# A minibinder against the small subunit of a nitrite reductase

A methionine on one strand of the target sits at the centre of this binding site, with side chains from both helices of the starting binder gathered around it. The target is the small subunit of nitrite reductase [NAD(P)H] from Bacillota, and the binder is a 64-residue miniprotein. All structures and outcomes described here come from computation, and none from experiment.

Target sequence: MLTKIQVARLDEIDRLGARTVTIGDREVAIFRLSDGTVRALENRCPHKAGRLSEGMVCGAAVHCPLHDWKIDLNSGQVREPDHGQVTVYETEIDEKDGAIYISL

Starting binder: MSIEEVLELISERLIEFNENFRKVMERKRKKIKSPEAFLKEYIRLYEKYSEDLFEDILEKVKRQ

Here is the predicted structure of the unmutated complex.
Amino acid sequence: MLTKIQVARLDEIDRLGARTVTIGDREVAIFRLSDGTVRALENRCPHKAGRLSEGMVCGAAVHCPLHDWKIDLNSGQVREPDHGQVTVYETEIDEKDGAIYISL
Amino acid sequence: MSIEEVLELISERLIEFNENFRKVMERKRKKIKSPEAFLKEYIRLYEKYSEDLFEDILEKVKRQ
């Protein structure tokens, strides 16, 4: 059973920007894409633990700020020629007030 | 998609891209002290990320 937690609101996150939240011992990055949709990922690149929230969002991917590894924001998969995986959390948005929830 | 719509898409995406790129590079100023080293990294990353931008735009145009 997954627990749904409110982590942010849409108006708190610029397009192509990110907001971080700490839940327990996890840091989660909430990205907002050009189309206004959001993606939530563990805020830690699998290479050298770069903070993905500080990277460059391009389309539906983010480049890690340390070594430019490209992580797919839908799947969490690191793009070739690199490899690895970042945890992706399901998101929901309450259209009434813009609240963003993630499922853990 | 018409050529006029393509030009408009490019313009909108470049505005977004340049704003975001500037924020990313502002964070790197804290770690790169030499103006020459900063400019070299700026050029390298701008070229790299802009290739992604135009590949994404091209893919979108192809689906139209």

That methionine is the target's M56. Binder helix 1 runs past it and the target's L16 and E54, while helix 2 faces the target's C58, H63, D68 and K70. Each trial makes one or two replacements in the parent sequence, meaning the best design so far, and is compared with it.

## The aromatic residues and the patch around H63

Trial 1 combines F21M and Y49N, and the model suggests that the pair greatly hinders recognition of the target. In the parent, binder F21 rests against target M56, while binder Y49 lies across M56, C58 and H63 and hydrogen-bonds to D68. The variant has no reliable pose, so its new contacts are unknown. Removing both rings plausibly uncovers M56, but the blame cannot be divided.

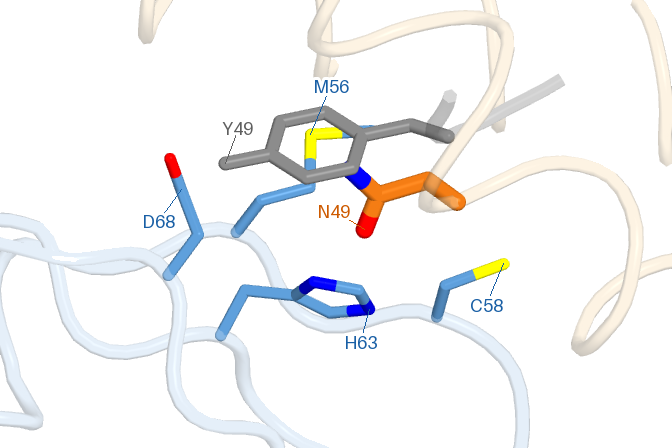
Y49N near target M56, C58, H63 and D68, with the old side chain in gray, the new one in orange and target residues in blue. The close-ups each come from a single predicted structure, whose polar contacts are dashed; the text counts only contacts that most of the models share.

Trial 2 makes Y49W alone, and its predicted affinity is lower than the parent's. Tryptophan keeps an aromatic surface, but it is bulkier and lacks the hydroxyl that tyrosine offers to target D68. The model cannot place the variant with confidence, and the inference is that aromatic character alone is not enough here.

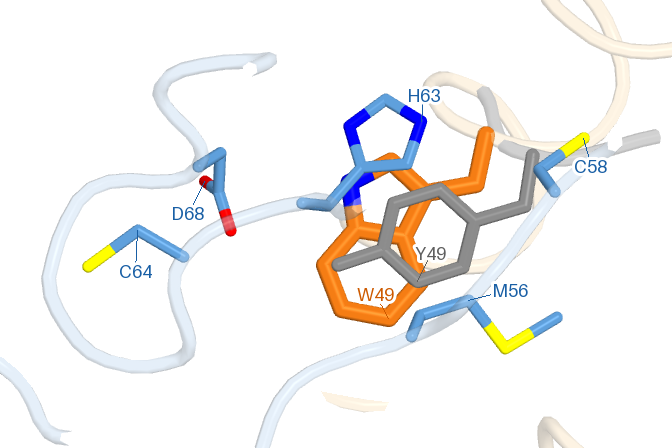
Y49W with target M56, C58, H63 and D68.

Trial 3 pairs K48E with D52N, and this variant is expected to bind less tightly than the parent. Binder K48 only grazes target H63 and D68, whereas binder D52 touches C58, hydrogen-bonds to H63 and forms a salt bridge with K70. Asparagine gives up the charge for that bridge, and glutamate brings a negative charge near D68. Either could matter, and no dependable pose emerges to tell us more.

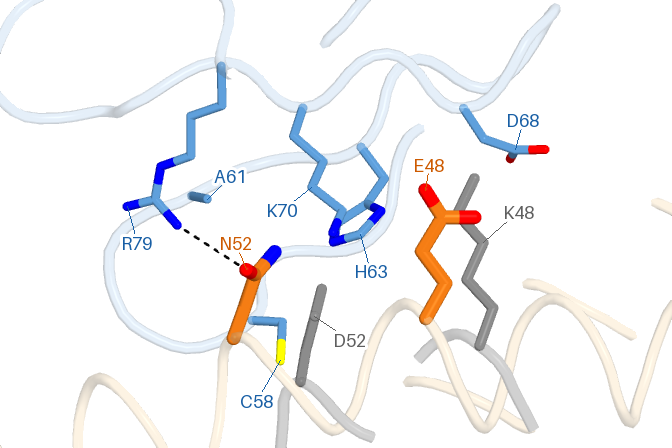
D52N and K48E with target C58, H63, D68 and K70.

For F17R with D52G, trial 4, the computed call is a large loss of binding. The first replacement puts a charge where binder F17 meets the nonpolar M56 of the target. The second removes the side chain that reaches H63 and K70, and glycine also tends to destabilize helices. These are likely costs, though the variant's binding mode is unresolved.

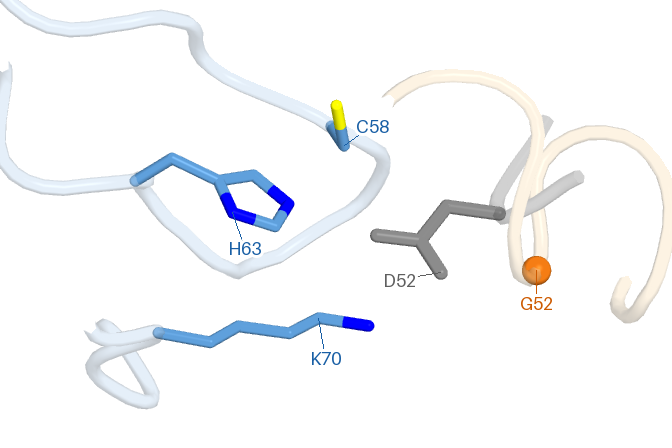
D52G laid onto the earlier design's pose, with target C58, H63 and K70.

Trial 5 makes F17L alone, and the predicted affinity is compromised. Leucine is still hydrophobic, but it lacks the broad ring that F17 sets against target M56. Methionine sulfur often interacts favorably with aromatic rings, which may explain the preference, although the leucine variant's contacts cannot be established.

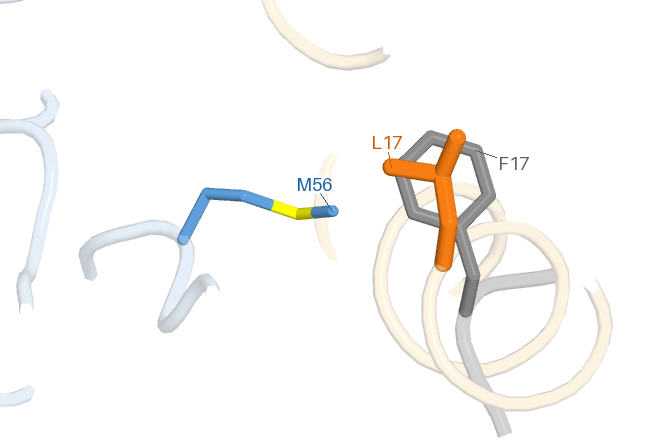
F17L beside target M56.

In trial 6, D52R lowers the modelled affinity sharply. The parent's aspartate pairs with target K70, so arginine puts a positive charge opposite another positive charge. Repulsion and added length are reasonable explanations, with no trustworthy pose to confirm them.

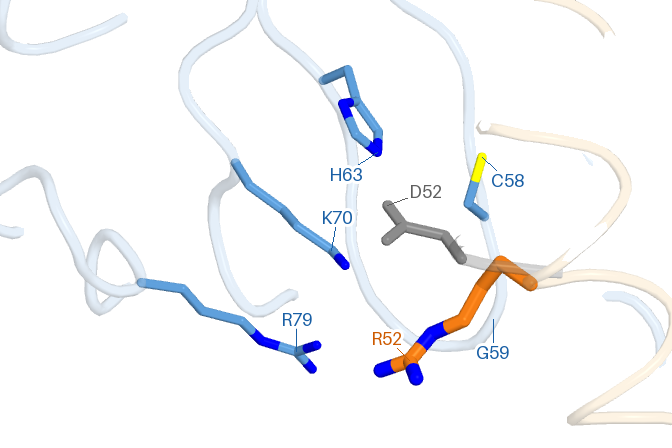
D52R with target C58, H63, K70 and R79.

Trial 7 is Y49Q, which the model suggests hinders recognition. Glutamine can donate a hydrogen bond, but it has no ring to spread over target M56, C58 and H63, and its placement is uncertain. Read alongside Y49W, this suggests that the site favors tyrosine's particular combination of ring and hydroxyl.

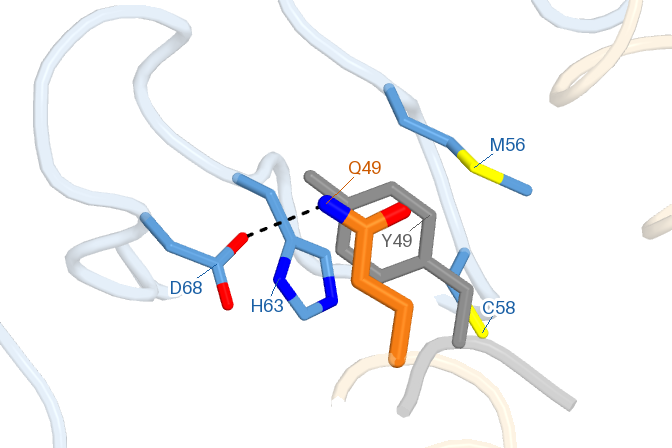
Y49Q with target M56, C58, H63 and D68.

## Helix 1, from L16 to P65 of the target

Trial 8 brings together F21L and K28Y, and the computed affinity falls below the parent's. Leucine shrinks the surface offered to target M56, and tyrosine removes the amine with which binder K28 hydrogen-bonds to the backbone of target P65. The variant finds no settled pose, and neither replacement can be singled out.

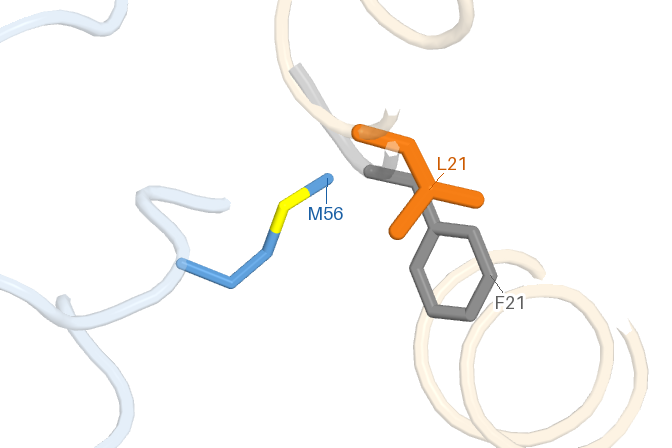
F21L beside target M56.

Trial 9 combines R27K and Y49H, and the variant is expected to bind far less tightly. Binder R27 lies along target E54 and hydrogen-bonds to its backbone. Lysine keeps the charge but loses the flat guanidinium group, while histidine is probably too short to mimic Y49's reach to D68. The new contacts are unknown, but even conservative-looking replacements can be costly together.

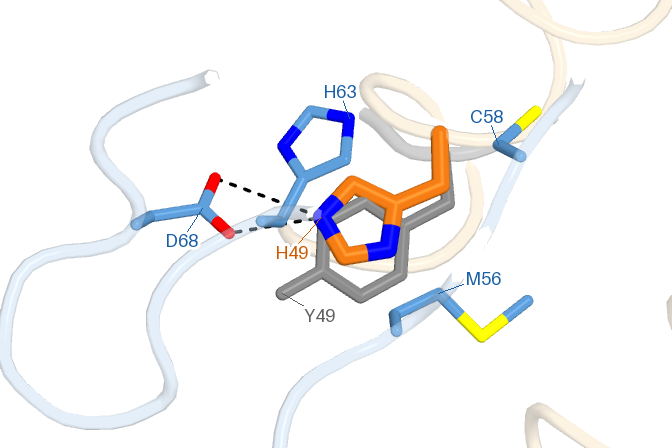
Y49H with target M56, C58, H63 and D68.

For E16D with N20L, trial 10, the predicted call is a loss. Binder E16 touches target L16 and hydrogen-bonds to S34, and binder N20 sits against L16 and M56. Aspartate shortens the reach to S34. Leucine might seem suited to two nonpolar neighbors, yet the pair gives no convincing complex, so its own effect stays open.

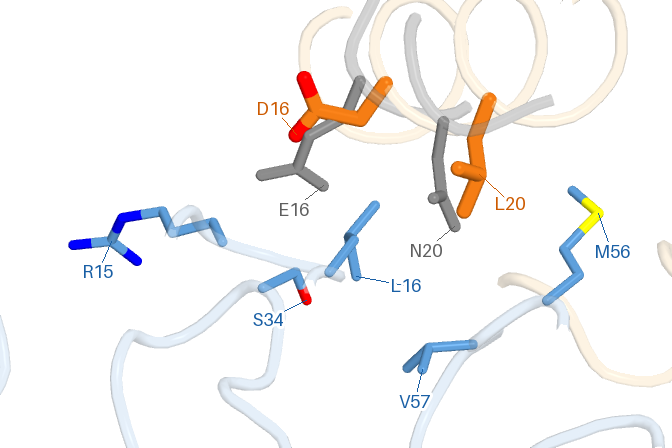
N20L and E16D with target L16, S34 and M56.

Trial 11 pairs F21M with R27Y, and the modelled affinity is reduced. Methionine puts a flexible chain in place of the ring at target M56, and tyrosine removes a positive charge beside target E54. The model is unsure how this variant docks, and either change could be responsible.

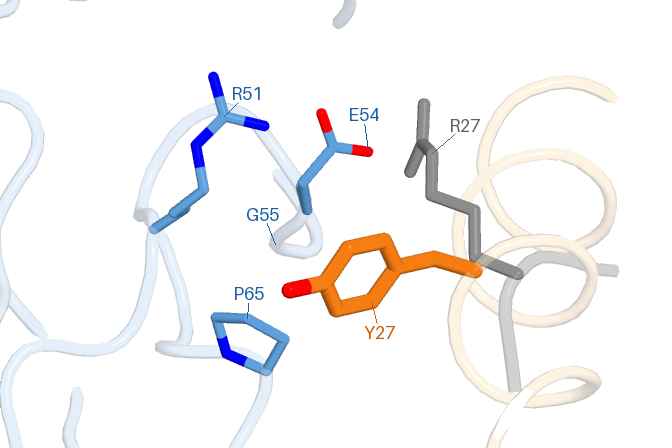
R27Y with target E54, G55 and P65.

In trial 12, E16K and R27Q together lower the predicted affinity. Lysine cannot accept a hydrogen bond from target S34 as glutamate can, and glutamine is shorter than the arginine that reaches target E54. Polar contacts on both sides of M56 may be disturbed, though there is no firm pose to inspect.

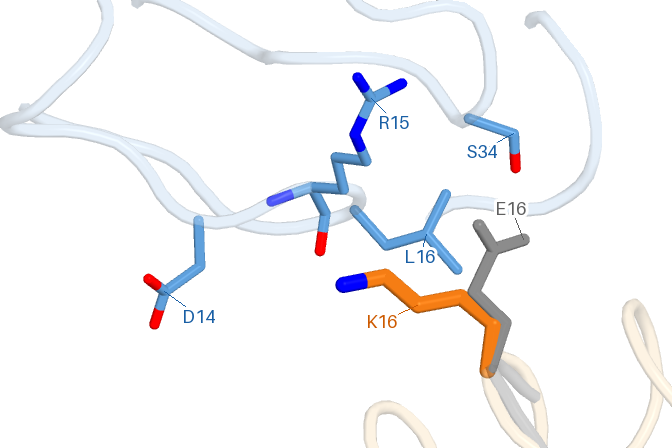
E16K laid onto the earlier design's pose, with target D14, R15, L16 and S34.

Trial 13 combines F21N and R27M, which the model suggests severely hinders recognition. Asparagine brings a small polar group to the nonpolar contact with target M56. Methionine keeps some of arginine's length but cannot donate its hydrogen bond to the E54 backbone. Both are plausible liabilities in a complex that remains unresolved.

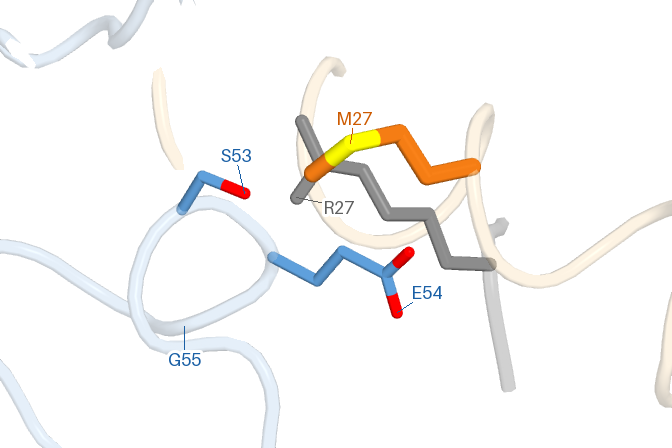
R27M with target S53, E54 and G55.

## The K70 edge and the surroundings of M56

Trial 14 makes D52W alone, and its computed affinity is lower than the parent's. A large neutral ring cannot reproduce the salt bridge to target K70, and no reliable pose shows it making up the difference near C58 or H63. Every variant so far that removes this negative charge fares worse, which suggests that the charge matters.

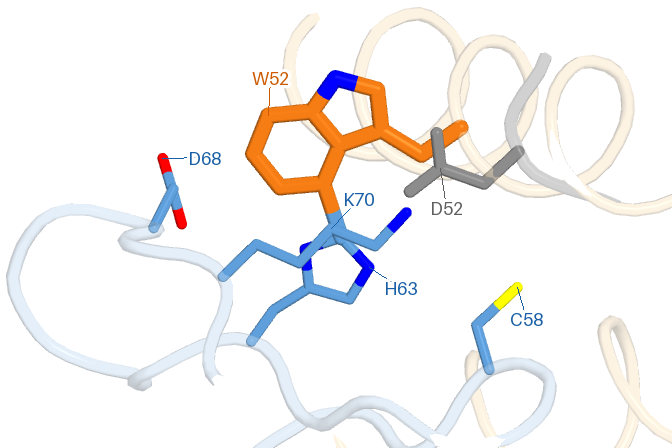
D52W with target C58, H63, D68 and K70.

Trial 15 pairs F21V with R27Y, and the variant is expected to bind much less tightly than the parent. Its contacts are again uncertain, but it differs from the trial 11 variant only at binder position 21 and suffers the larger loss. Valine, short and branched, probably covers target M56 less well than methionine and is less comfortable in a helix.

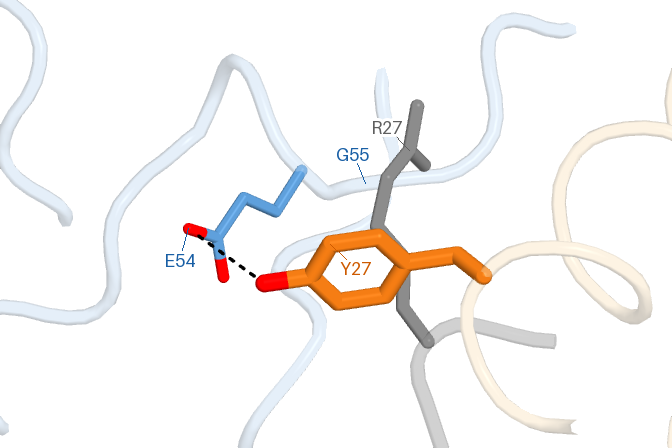
R27Y with target E54 and G55.

For N20R alone, trial 16, the predicted call is a large gain. Arginine keeps asparagine's contacts with target L16 and M56 and adds a hydrogen bond to the backbone of V57. It seems to suit the site because its long stem can lie against nonpolar groups while its tip reaches backbone oxygens.

The binder also shifts. Its K28 forms a salt bridge with target D68, its L45 settles against D68, and its K48 meets H63. Meanwhile binder E16 leaves L16 and S34, and binder K23 loses its salt bridge with D14. The gain belongs to N20R, though not necessarily to a single contact, and this variant becomes the parent sequence.

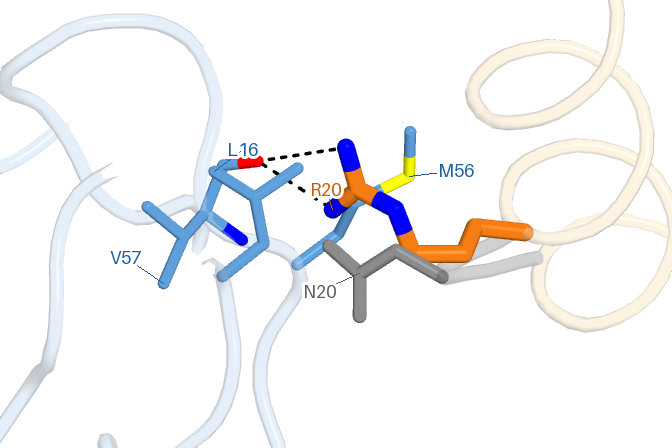
N20R with target L16, M56 and V57.

Trial 17 adds F21M and L45Y to the new parent, and the predicted affinity is essentially unaltered. Binder M21 still rests against target M56, while Y45 only brushes D68, where leucine made fuller contact. The pose moves, bringing binder R13 to target S34 and restoring E16's contacts with L16 and S34. The R20–V57 hydrogen bond and K28–D68 salt bridge go, as does an unfavorable approach of binder E41 to D68.

These exchanges may roughly cancel. Methionine is evidently tolerated at position 21 in this setting, so the earlier losses do not show that a ring is essential there. Neither replacement is carried forward.

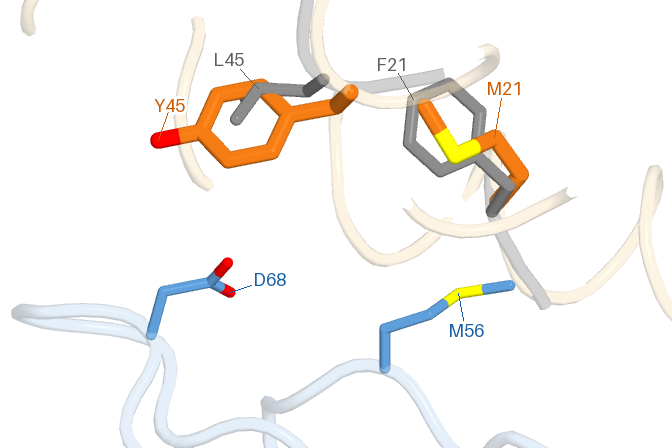
F21M and L45Y with target M56 and D68, the old binder laid onto the new pose.

In trial 18, K31R and D52E together raise the predicted affinity. Binder K31 has no consistent target contact, and R31 only skims L66. In the current parent, binder D52 forms salt bridges with target K70 and R79. E52 keeps the bridge to K70, gives up R79, touches C58 and hydrogen-bonds to H63, so the longer acid may fit this pose better.

The binder shifts here too: R13 meets target S34 and E16 returns to L16 and S34, while the R20–V57, K28–D68 and E41–D68 interactions disappear. The contacts point toward D52E, but neither replacement is tested alone, so the credit stays with the pair. Both are kept.

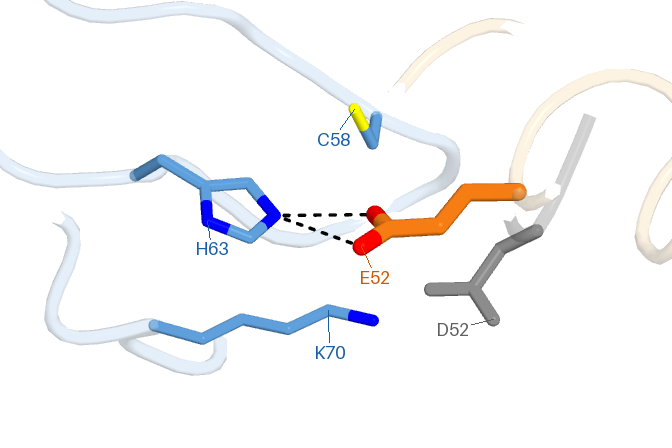
D52E with target C58, H63 and K70, the old binder laid onto the new pose.

## The whole interface

The best design overall carries N20R, K31R and D52E. It is predicted to bind far better than the starting binder, and its interface is modelled with confidence.

Final binder: MSIEEVLELISERLIEFNERFRKVMERKRKRIKSPEAFLKEYIRLYEKYSEELFEDILEKVKRQ

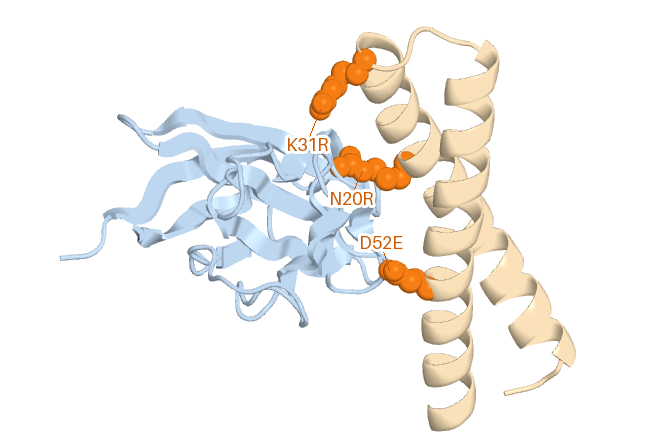
The final complex, with the target in pale blue, the binder in pale orange and the side chains that differ from the start as orange spheres.

The predictions favor a nonpolar enclosure for target M56, built from binder F17, F21, V24 and Y49. Phenylalanine does better than leucine at position 17, while position 21 can take methionine, at least alongside R20 and Y45. At position 49, tyrosine beats both tryptophan and glutamine, apparently by covering M56, C58 and H63 while hydrogen-bonding to D68.

Arginine at binder position 20 is the clearest single gain. In the final model it lies against target L16, G17 and M56 and hydrogen-bonds to the backbones of L16, S53 and G55. Position 52 favors an acid facing target H63 and K70, with glutamate in the best design.

Around the rim, binder E16 hydrogen-bonds to target S34, K28 to the P65 backbone and D56 to the G59 backbone. Binder K23, R27 and K48 pair with target D14, E54 and D68, respectively. None of these rim residues is replaced alone, so their individual importance is less certain.

The predictions argue against small or polar side chains at binder positions 17 and 21, against giving up the tyrosine at 49, and against neutralizing or reversing the negative charge at 52.